# Minibinder substitutions against a NifU-related protein

This site posed a problem of mixed chemistry: a binder had to cover hydrophobic side chains while accommodating the charges, amides and exposed backbone among them. The target was a NifU-related protein involved in Fe-S cluster formation, from unclassified Rhodobacterales. All structures and binding outcomes were computed, not measured.

Target sequence: MSDNSEMIDLYSKRILEFAGNIPFTTPLEIYSGTASRRSPMCGSNLQVWINVNEGKITDFSHDVKTCALGQASSSIIAEKIIGLGIDQVKLGRDQLYNMLTKNGPIPQKPFENLEVLIPAITYKNRHASIMLSFEAIIDAFSNIKNI

Starting minibinder, 94 residues: SPEEAYEKAFDDLEKEYKAQFGGDSSAMINFLRDLLEKYKGDPNAFLDAFVENARAFLIKEVGPDEESEEFKEVGMFLLSQFLKLYKLVKAANQ

Computed backbone of the complex, before any changes:
């Protein structure tokens, strides 16, 4: 087992590029739902706003104040979130959780780029920050005022 | 100015490092400042240089046991501080 390989992968250009290029950072003025999540373990905060039409996300924004790994996770998820419904989001959330905690496979499309976070498996105190985006999106769905 | 933002980031790093680890951050500040001074005009080169040098810096400063909790925590701190500078460098070169 090579510790060098894991540290090289953690400082990979891909992780830092995702974390440094987070899309959708302007809060929506009009939204169907919103939610905030905080991780006390690492002090991360995240808020999301979504618009939903016919069960699918049509607009998205977030305010990401997480560690670098959480920023990369949020970036990857945001790039693929438009057009998805709640069941696809919950599946991605479950697959990411299993990858991090149970040596599960890489999440299926559209979230396959979360594979860059495999080196984060041994950073257990950061798993909550990595999960925040999915959890906040799921909460935002449940907060939609249903008419 | 960009230079004022860089110096504020280093001031914040020093305070945060002391709060989290209780120690001296001058080696980490020097490491990041040397990369910044050399590459602040080219965000991609700045990123590449960090990626190429960060592990060796951590081994020198913390020790070779990359599985230790200290190595992991100092490494995550370094990554977070670099990311702050990287975003400033990108903004300055827009």
């Amino acid at each position: 087992m090579s510790d060098n390989s894991e540290m090289i992968d953690l400082y990979s250009k891909r992780i830092l590029e995702f974390a440094g290029n987070i899309p959708f950072t302007t809060p929506l003025e009009i939204y169907s739902g919103t939610a905030s999540r905080r991780s006390p373990m690492c002090g991360s905060n995240l808020q999301v706003w979504i618009n939903v039409n016919e069960g699918k996300i049509t607009d998205f924004s977030h305010d990401v104040k997480t560690c670098a790994l959480g920023q990369a996770s949020s970036s990857i998820i945001a790039e693929k979130i438009i057009g998805l419904g709640i069941d696809q989001v919950k599946l991605g959330r479950d697959q990411l959780y299993n990858m991090l905690t149970k040596n599960g496979p890489i999440p299926q499309k559209p979230f396959e780029n979360l594979e860059v976070l495999i080196p984060a498996i041994t950073y257990k105190n950061r798993h909550a920050s990595i999960m925040l985006s999915f959890e906040a999106i799921i909460d935002a769905f449940s907060n939609i005022k249903n008419i | 100015s960009p230079e004022e933002a860089y110096e504020k980031a280093f001031d914040d790093l020093e305070k945060e490092y002391k709060a989290q680890f209780g120690g001296d951050s001058s080696a980490m500040i020097n490491f990041l400042r040397d990369l910044l001074e050399k590459y602040k005009g080219d965000p991609n080169a700045f990123l590449d240089a960090f990626v190429e040098n960060a592990r060796a810096f951590l081994i020198k400063e913390v020790g070779p046991d990359e599985e230790s909790e200290e190595f992991k925590e100092v490494g995550m701190f370094l990554l977070s501080q670099f990311l702050k500078l990287y975003k400033l460098v990108k903004a300055a070169n827009q």

The binder met the target with helices 3 and 4. Its L47, F50, L58, L79 and F82 covered the area around target Y11 and L16, and its D48 formed a salt bridge with target K13. On helix 4, binder M76 lay against target L69 and Y123, while binder K87 and K90 made hydrogen bonds farther along. Each step was made from, and compared with, the parent sequence, meaning the best design up to that point.

1. The R55→A variant was assessed first, and its predicted binding was on par with that of the parent sequence. On helix 3, the arginine had only grazed target N4 and I8, and alanine only grazed target D9. The long charged side chain apparently contributed little in this setting. R55 was retained.

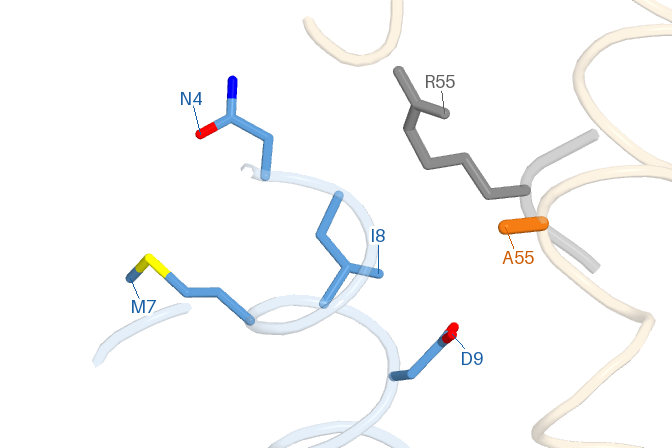
R55→A is shown near target N4, M7, I8 and D9, with the old side chain gray, the new one orange and target residues blue. Here and below, any dashes link polar atoms that lie close in one sampled model; some don't hold up in repeat predictions, and the text doesn't count them.

2. K90→H, compared with the parent sequence, produced looser predicted binding. Near the end of helix 4, lysine had hydrogen-bonded to target N21 and the backbone of target G20. Histidine made neither bond and scarcely reached N21, probably because it is shorter and less flexible. The substitution was dropped.

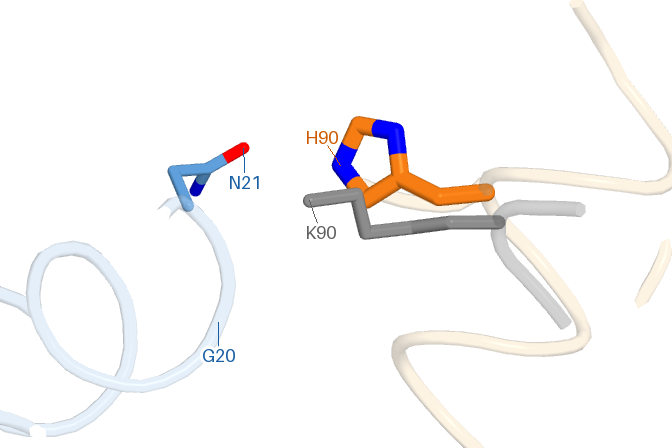
K90→H is shown beside target G20 and N21.

3. With K90→E, the prediction was that the variant bound the target far worse. Both hydrogen bonds disappeared again, leaving faint contact with target G20 and N21. A carboxylate cannot donate a hydrogen bond and is repelled by carbonyl oxygens, which may explain why it fared worse than histidine. The parent sequence stood.

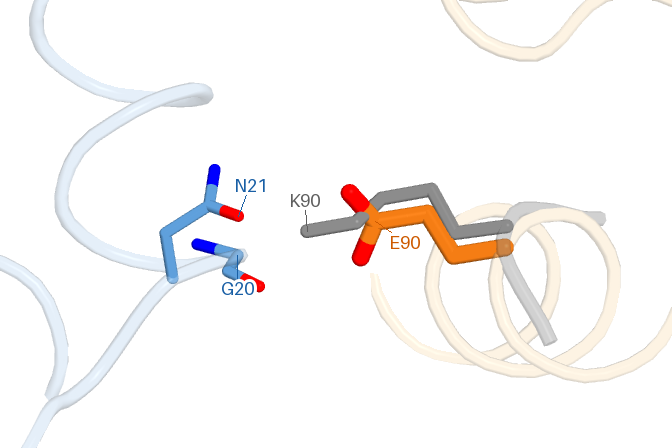
K90→E is shown beside target G20 and N21.

4. V51→L was predicted to reduce affinity relative to the parent sequence. On helix 3, valine had rested against target K13, and leucine reached target Y11 and L16 as well. The added contacts did not explain the loss, although leucine's shape may have fitted the space poorly. Valine stayed.

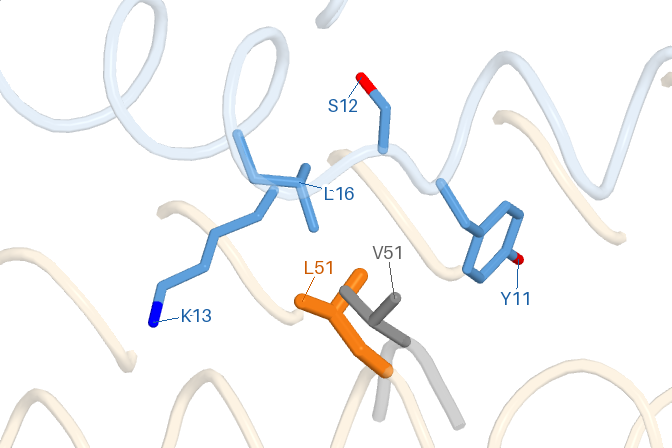
V51→L is shown with target Y11, S12, K13 and L16.

5. In predicted binding, the variant combining L47→V, E67→K and G75→F underperformed the parent sequence. Binder L47 on helix 3 had spanned target K13, L16 and E17, whereas the shorter valine reached only K13. Binder position 67, in a loop, made no lasting contact with either charge. On helix 4, the new F75 met target I8 and Y123, where glycine had only brushed target Y11. Lost coverage or added bulk could have been responsible, but neither was tested alone. All three substitutions were discarded.

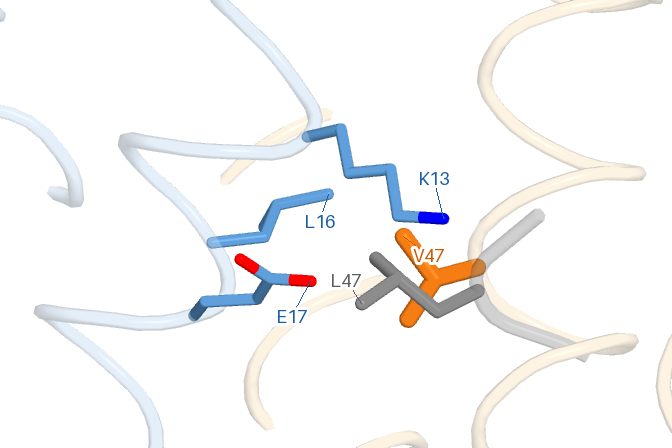
L47→V is shown with target K13, L16 and E17.

6. The L79→M variant was assessed next, and its predicted binding was stronger than that of the parent sequence. In the middle of helix 4, leucine had contacted target Y11, L16 and A68, while methionine kept only A68. These contacts did not account for the gain. The variant became the parent sequence.

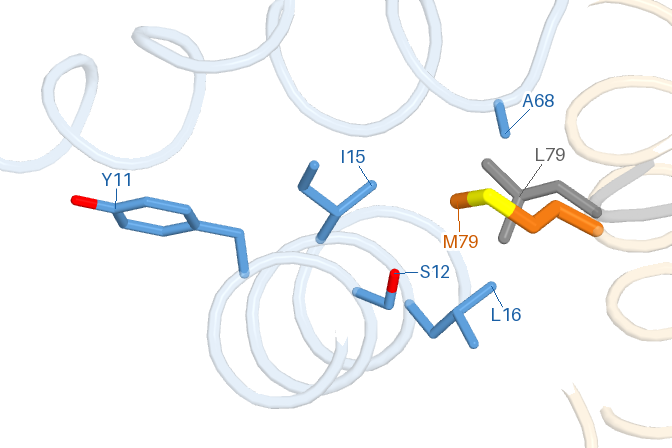
L79→M is shown with target Y11, S12, I15, L16 and A68.

7. M76→F, S80→D and K90→L, all on helix 4, together produced tighter predicted binding than the parent sequence. Phenylalanine kept methionine's contacts with target L69, Y123 and R126 and exchanged target C67 for L10, a plausible setting for an aromatic ring. Binder S80 had hardly engaged target C67 and A68, but aspartate lay against C67 and hydrogen-bonded to the A68 backbone, presumably accepting from an amide at the start of a target helix. Binder L90 gave up lysine's hydrogen bonds and rested on target G20. Elsewhere, binder N44 gained a hydrogen bond to target K13, the binder's G75 backbone gained one to target Y11, and binder R55 settled against target I8. Binder K72 lost its bond to the target T122 backbone, and binder L83 lost contact with target L16. No substitution could be credited individually, and all three were carried forward.

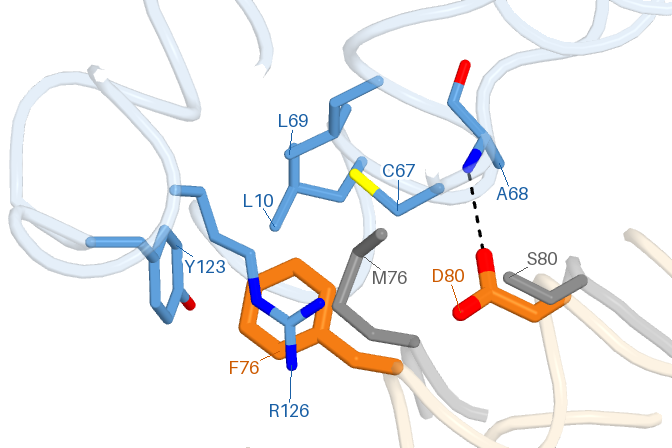
M76→F and S80→D are shown with target L10, C67, A68, L69, Y123 and R126.

8. F50→Y was predicted to preserve affinity. On helix 3, phenylalanine had touched target Y11 and L16, and tyrosine retained only L16. The new hydrogen bonds from binder N44 and G75 also disappeared, as did contact between binder M79 and target Y11. The similar outcome suggested that these interactions were not decisive. F50 was kept.

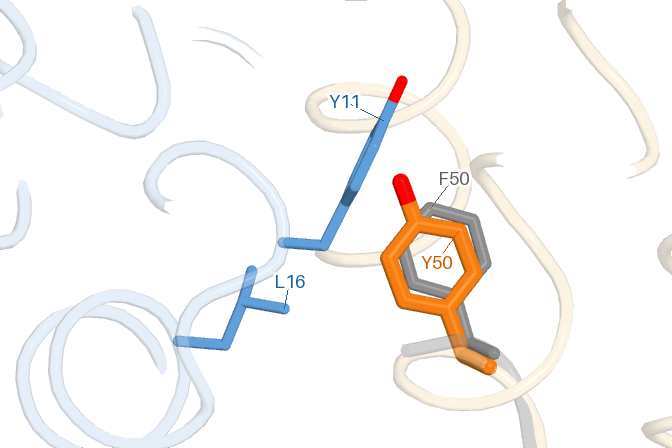
F50→Y is shown with target Y11 and L16.

9. With V51→I, the prediction was that the variant bound about as well as the parent sequence. Valine now only skimmed target Y11, K13 and L16, while isoleucine sat against target D9, S12 and K13. Losses elsewhere may have offset this: binder N44, R55 and L83 gave up their interactions with target K13, I8 and Q71, respectively. Valine stayed again.

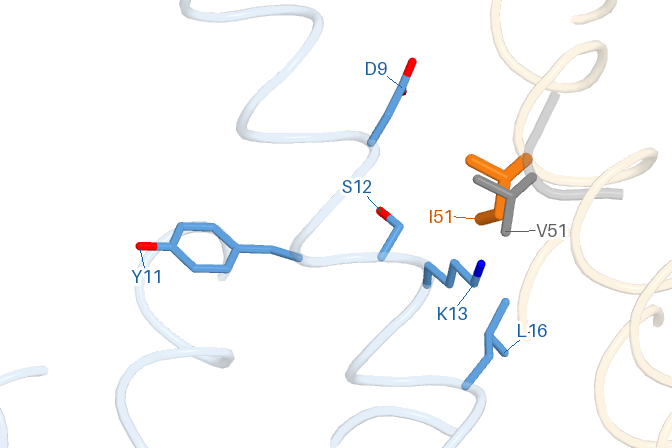
V51→I is shown with target D9, Y11, S12, K13 and L16.

10. The M79→L variant outperformed the parent sequence in predicted binding. This reversed step 6, but with F76, D80 and L90 now present in the binder. Here both methionine and leucine contacted target Y11, L16 and A68, so the visible differences lay elsewhere. Binder L78 gained contact with target Y11 and binder L83 regained target L16, although binder E66 also approached the like-charged target E6. Leucine may have helped its neighbors settle, and the preferred residue seemed to depend on the surrounding sequence. This variant became the parent sequence.

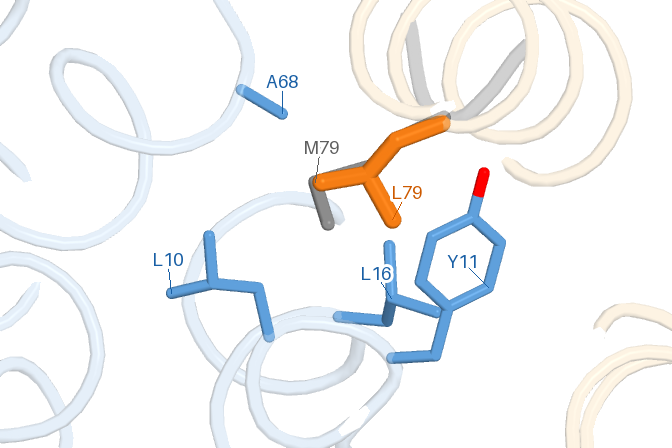
M79→L is shown with target L10, Y11, L16 and A68.

11. The variant carrying D48→N, Y86→K and L90→F was assessed, and its predicted binding was far weaker than that of the parent sequence. On helix 3, asparagine still touched and hydrogen-bonded to target K13, but the salt bridge was gone. On helix 4, Y86 and L90 had both covered target G20. The new lysine only grazed target L16, G20 and N21, and the phenylalanine only grazed N21. Binder L83 also lost target L16. Removing the charge pair and uncovering the glycine were both plausible causes, but could not be separated. Nothing was kept.

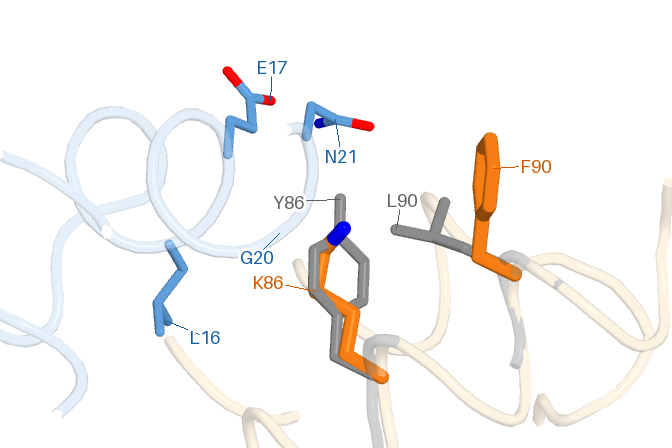
Y86→K and L90→F are shown with target L16, E17, G20 and N21.

12. K87→F, compared with the parent sequence, produced far looser predicted binding. This helix 4 lysine had lain across target G20 and hydrogen-bonded to target Q71. Phenylalanine found no stable contact, and binder V51 and L83 lost target Y11 and Q71, respectively. As a single substitution, it tied the loss to position 87, where a flexible chain ending in a hydrogen-bond donor probably mattered. K87 was retained.

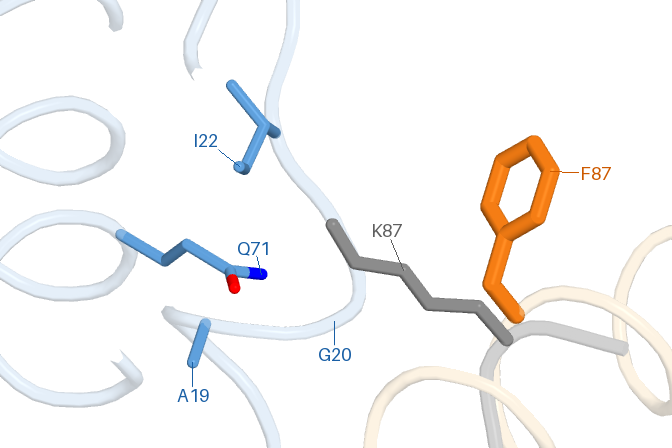
K87→F is shown with target A19, G20, I22 and Q71.

13. With L78→M, the variant was predicted to bind about the same. Both side chains leaned on target Y11 from helix 4, suggesting that either medium-sized hydrophobic residue could serve there. The parent sequence kept leucine.

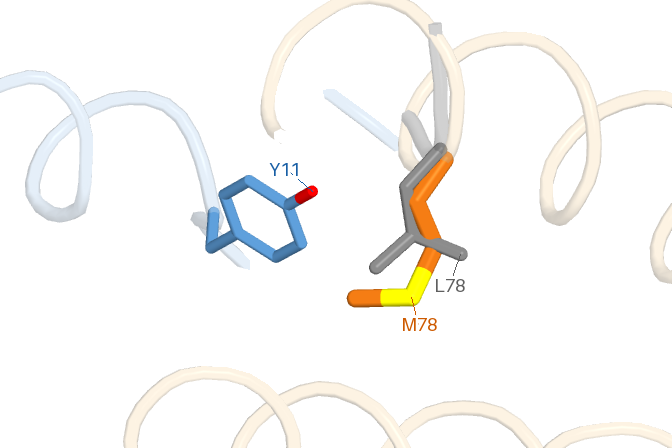
L78→M is shown beside target Y11.

14. F71→Y, K87→R and L90→Y, all on helix 4, were together predicted to reduce affinity greatly. Binder F71 had contacted target M7, whereas tyrosine had no consistent partner. Arginine kept the hydrogen bond to target Q71 and added one to the target A19 backbone, but no longer lay across target G20. Binder Y90 also left G20 and only brushed target N21. Binder V51 gained target K13, while binder L78 and L83 lost target Y11 and Q71, respectively. As in step 11, an aromatic residue at binder position 90 accompanied poorer coverage of the glycine, though its own effect was not isolated. The set was dropped.

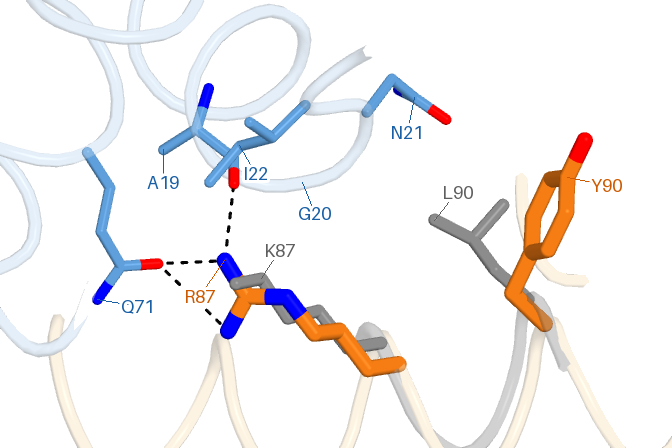
K87→R and L90→Y are shown with target A19, G20, N21, I22 and Q71.

15. In predicted binding, the variant with L58→F, D80→I and L83→K underperformed the parent sequence by a wide margin. On helix 3, L58 had touched target Y11. On helix 4, D80 had engaged target C67 and the A68 backbone, and L83 had nestled among target L16, A19, A68 and Q71. The variant could not be placed reliably on the target, so its contacts were unknown. Isoleucine cannot replace aspartate's side-chain hydrogen bond, and lysine would bring charge into a largely nonpolar space, but these remained possible explanations only. None of the three was kept.

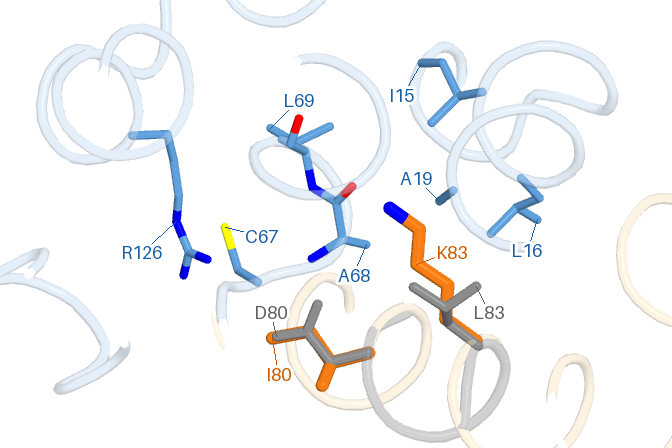
L83→K and D80→I are shown with the variant laid onto the parent sequence's pose, near target I15, L16, A19, C67, A68, L69 and R126.

The best design came from step 10 and differed from the start by M76→F, S80→D and K90→L. Its predicted binding was far better than that of the starting design, and its interface was modelled with confidence.

Final sequence: SPEEAYEKAFDDLEKEYKAQFGGDSSAMINFLRDLLEKYKGDPNAFLDAFVENARAFLIKEVGPDEESEEFKEVGFFLLDQFLKLYKLVLAANQ

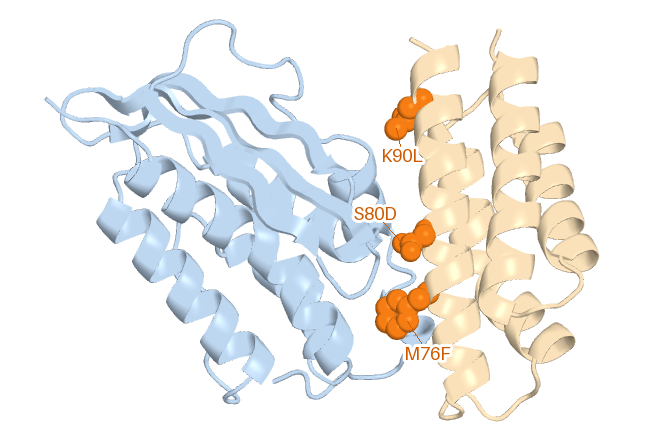
The final complex is shown with the target pale blue, the binder pale orange and the side chains that differ from the start as orange spheres.

The predictions favored a hydrophobic center over target Y11 and L16, supplied by binder L47, F50, L58, L78, L79, F82 and L83, with leucine preferred at 79 in the final background. They favored, as a set, an aromatic residue at binder position 76 against target L69 and Y123, aspartate at 80 against the target A68 backbone, and leucine at 90 over target G20. Binder K87 had the clearest individual support, joining binder Y86 over that glycine while hydrogen-bonding to target Q71. The best model also kept binder D48 paired with target K13 and a glycine at binder position 75 beside target Y11.

The predictions disfavored phenylalanine at binder position 87, histidine or glutamate at 90, and leucine at 51. On the weaker evidence of combined substitutions, they also argued against shortening binder L47, neutralizing D48, enlarging G75, making D80 nonpolar, placing lysine at 83 or 86, and putting a large aromatic ring at 90.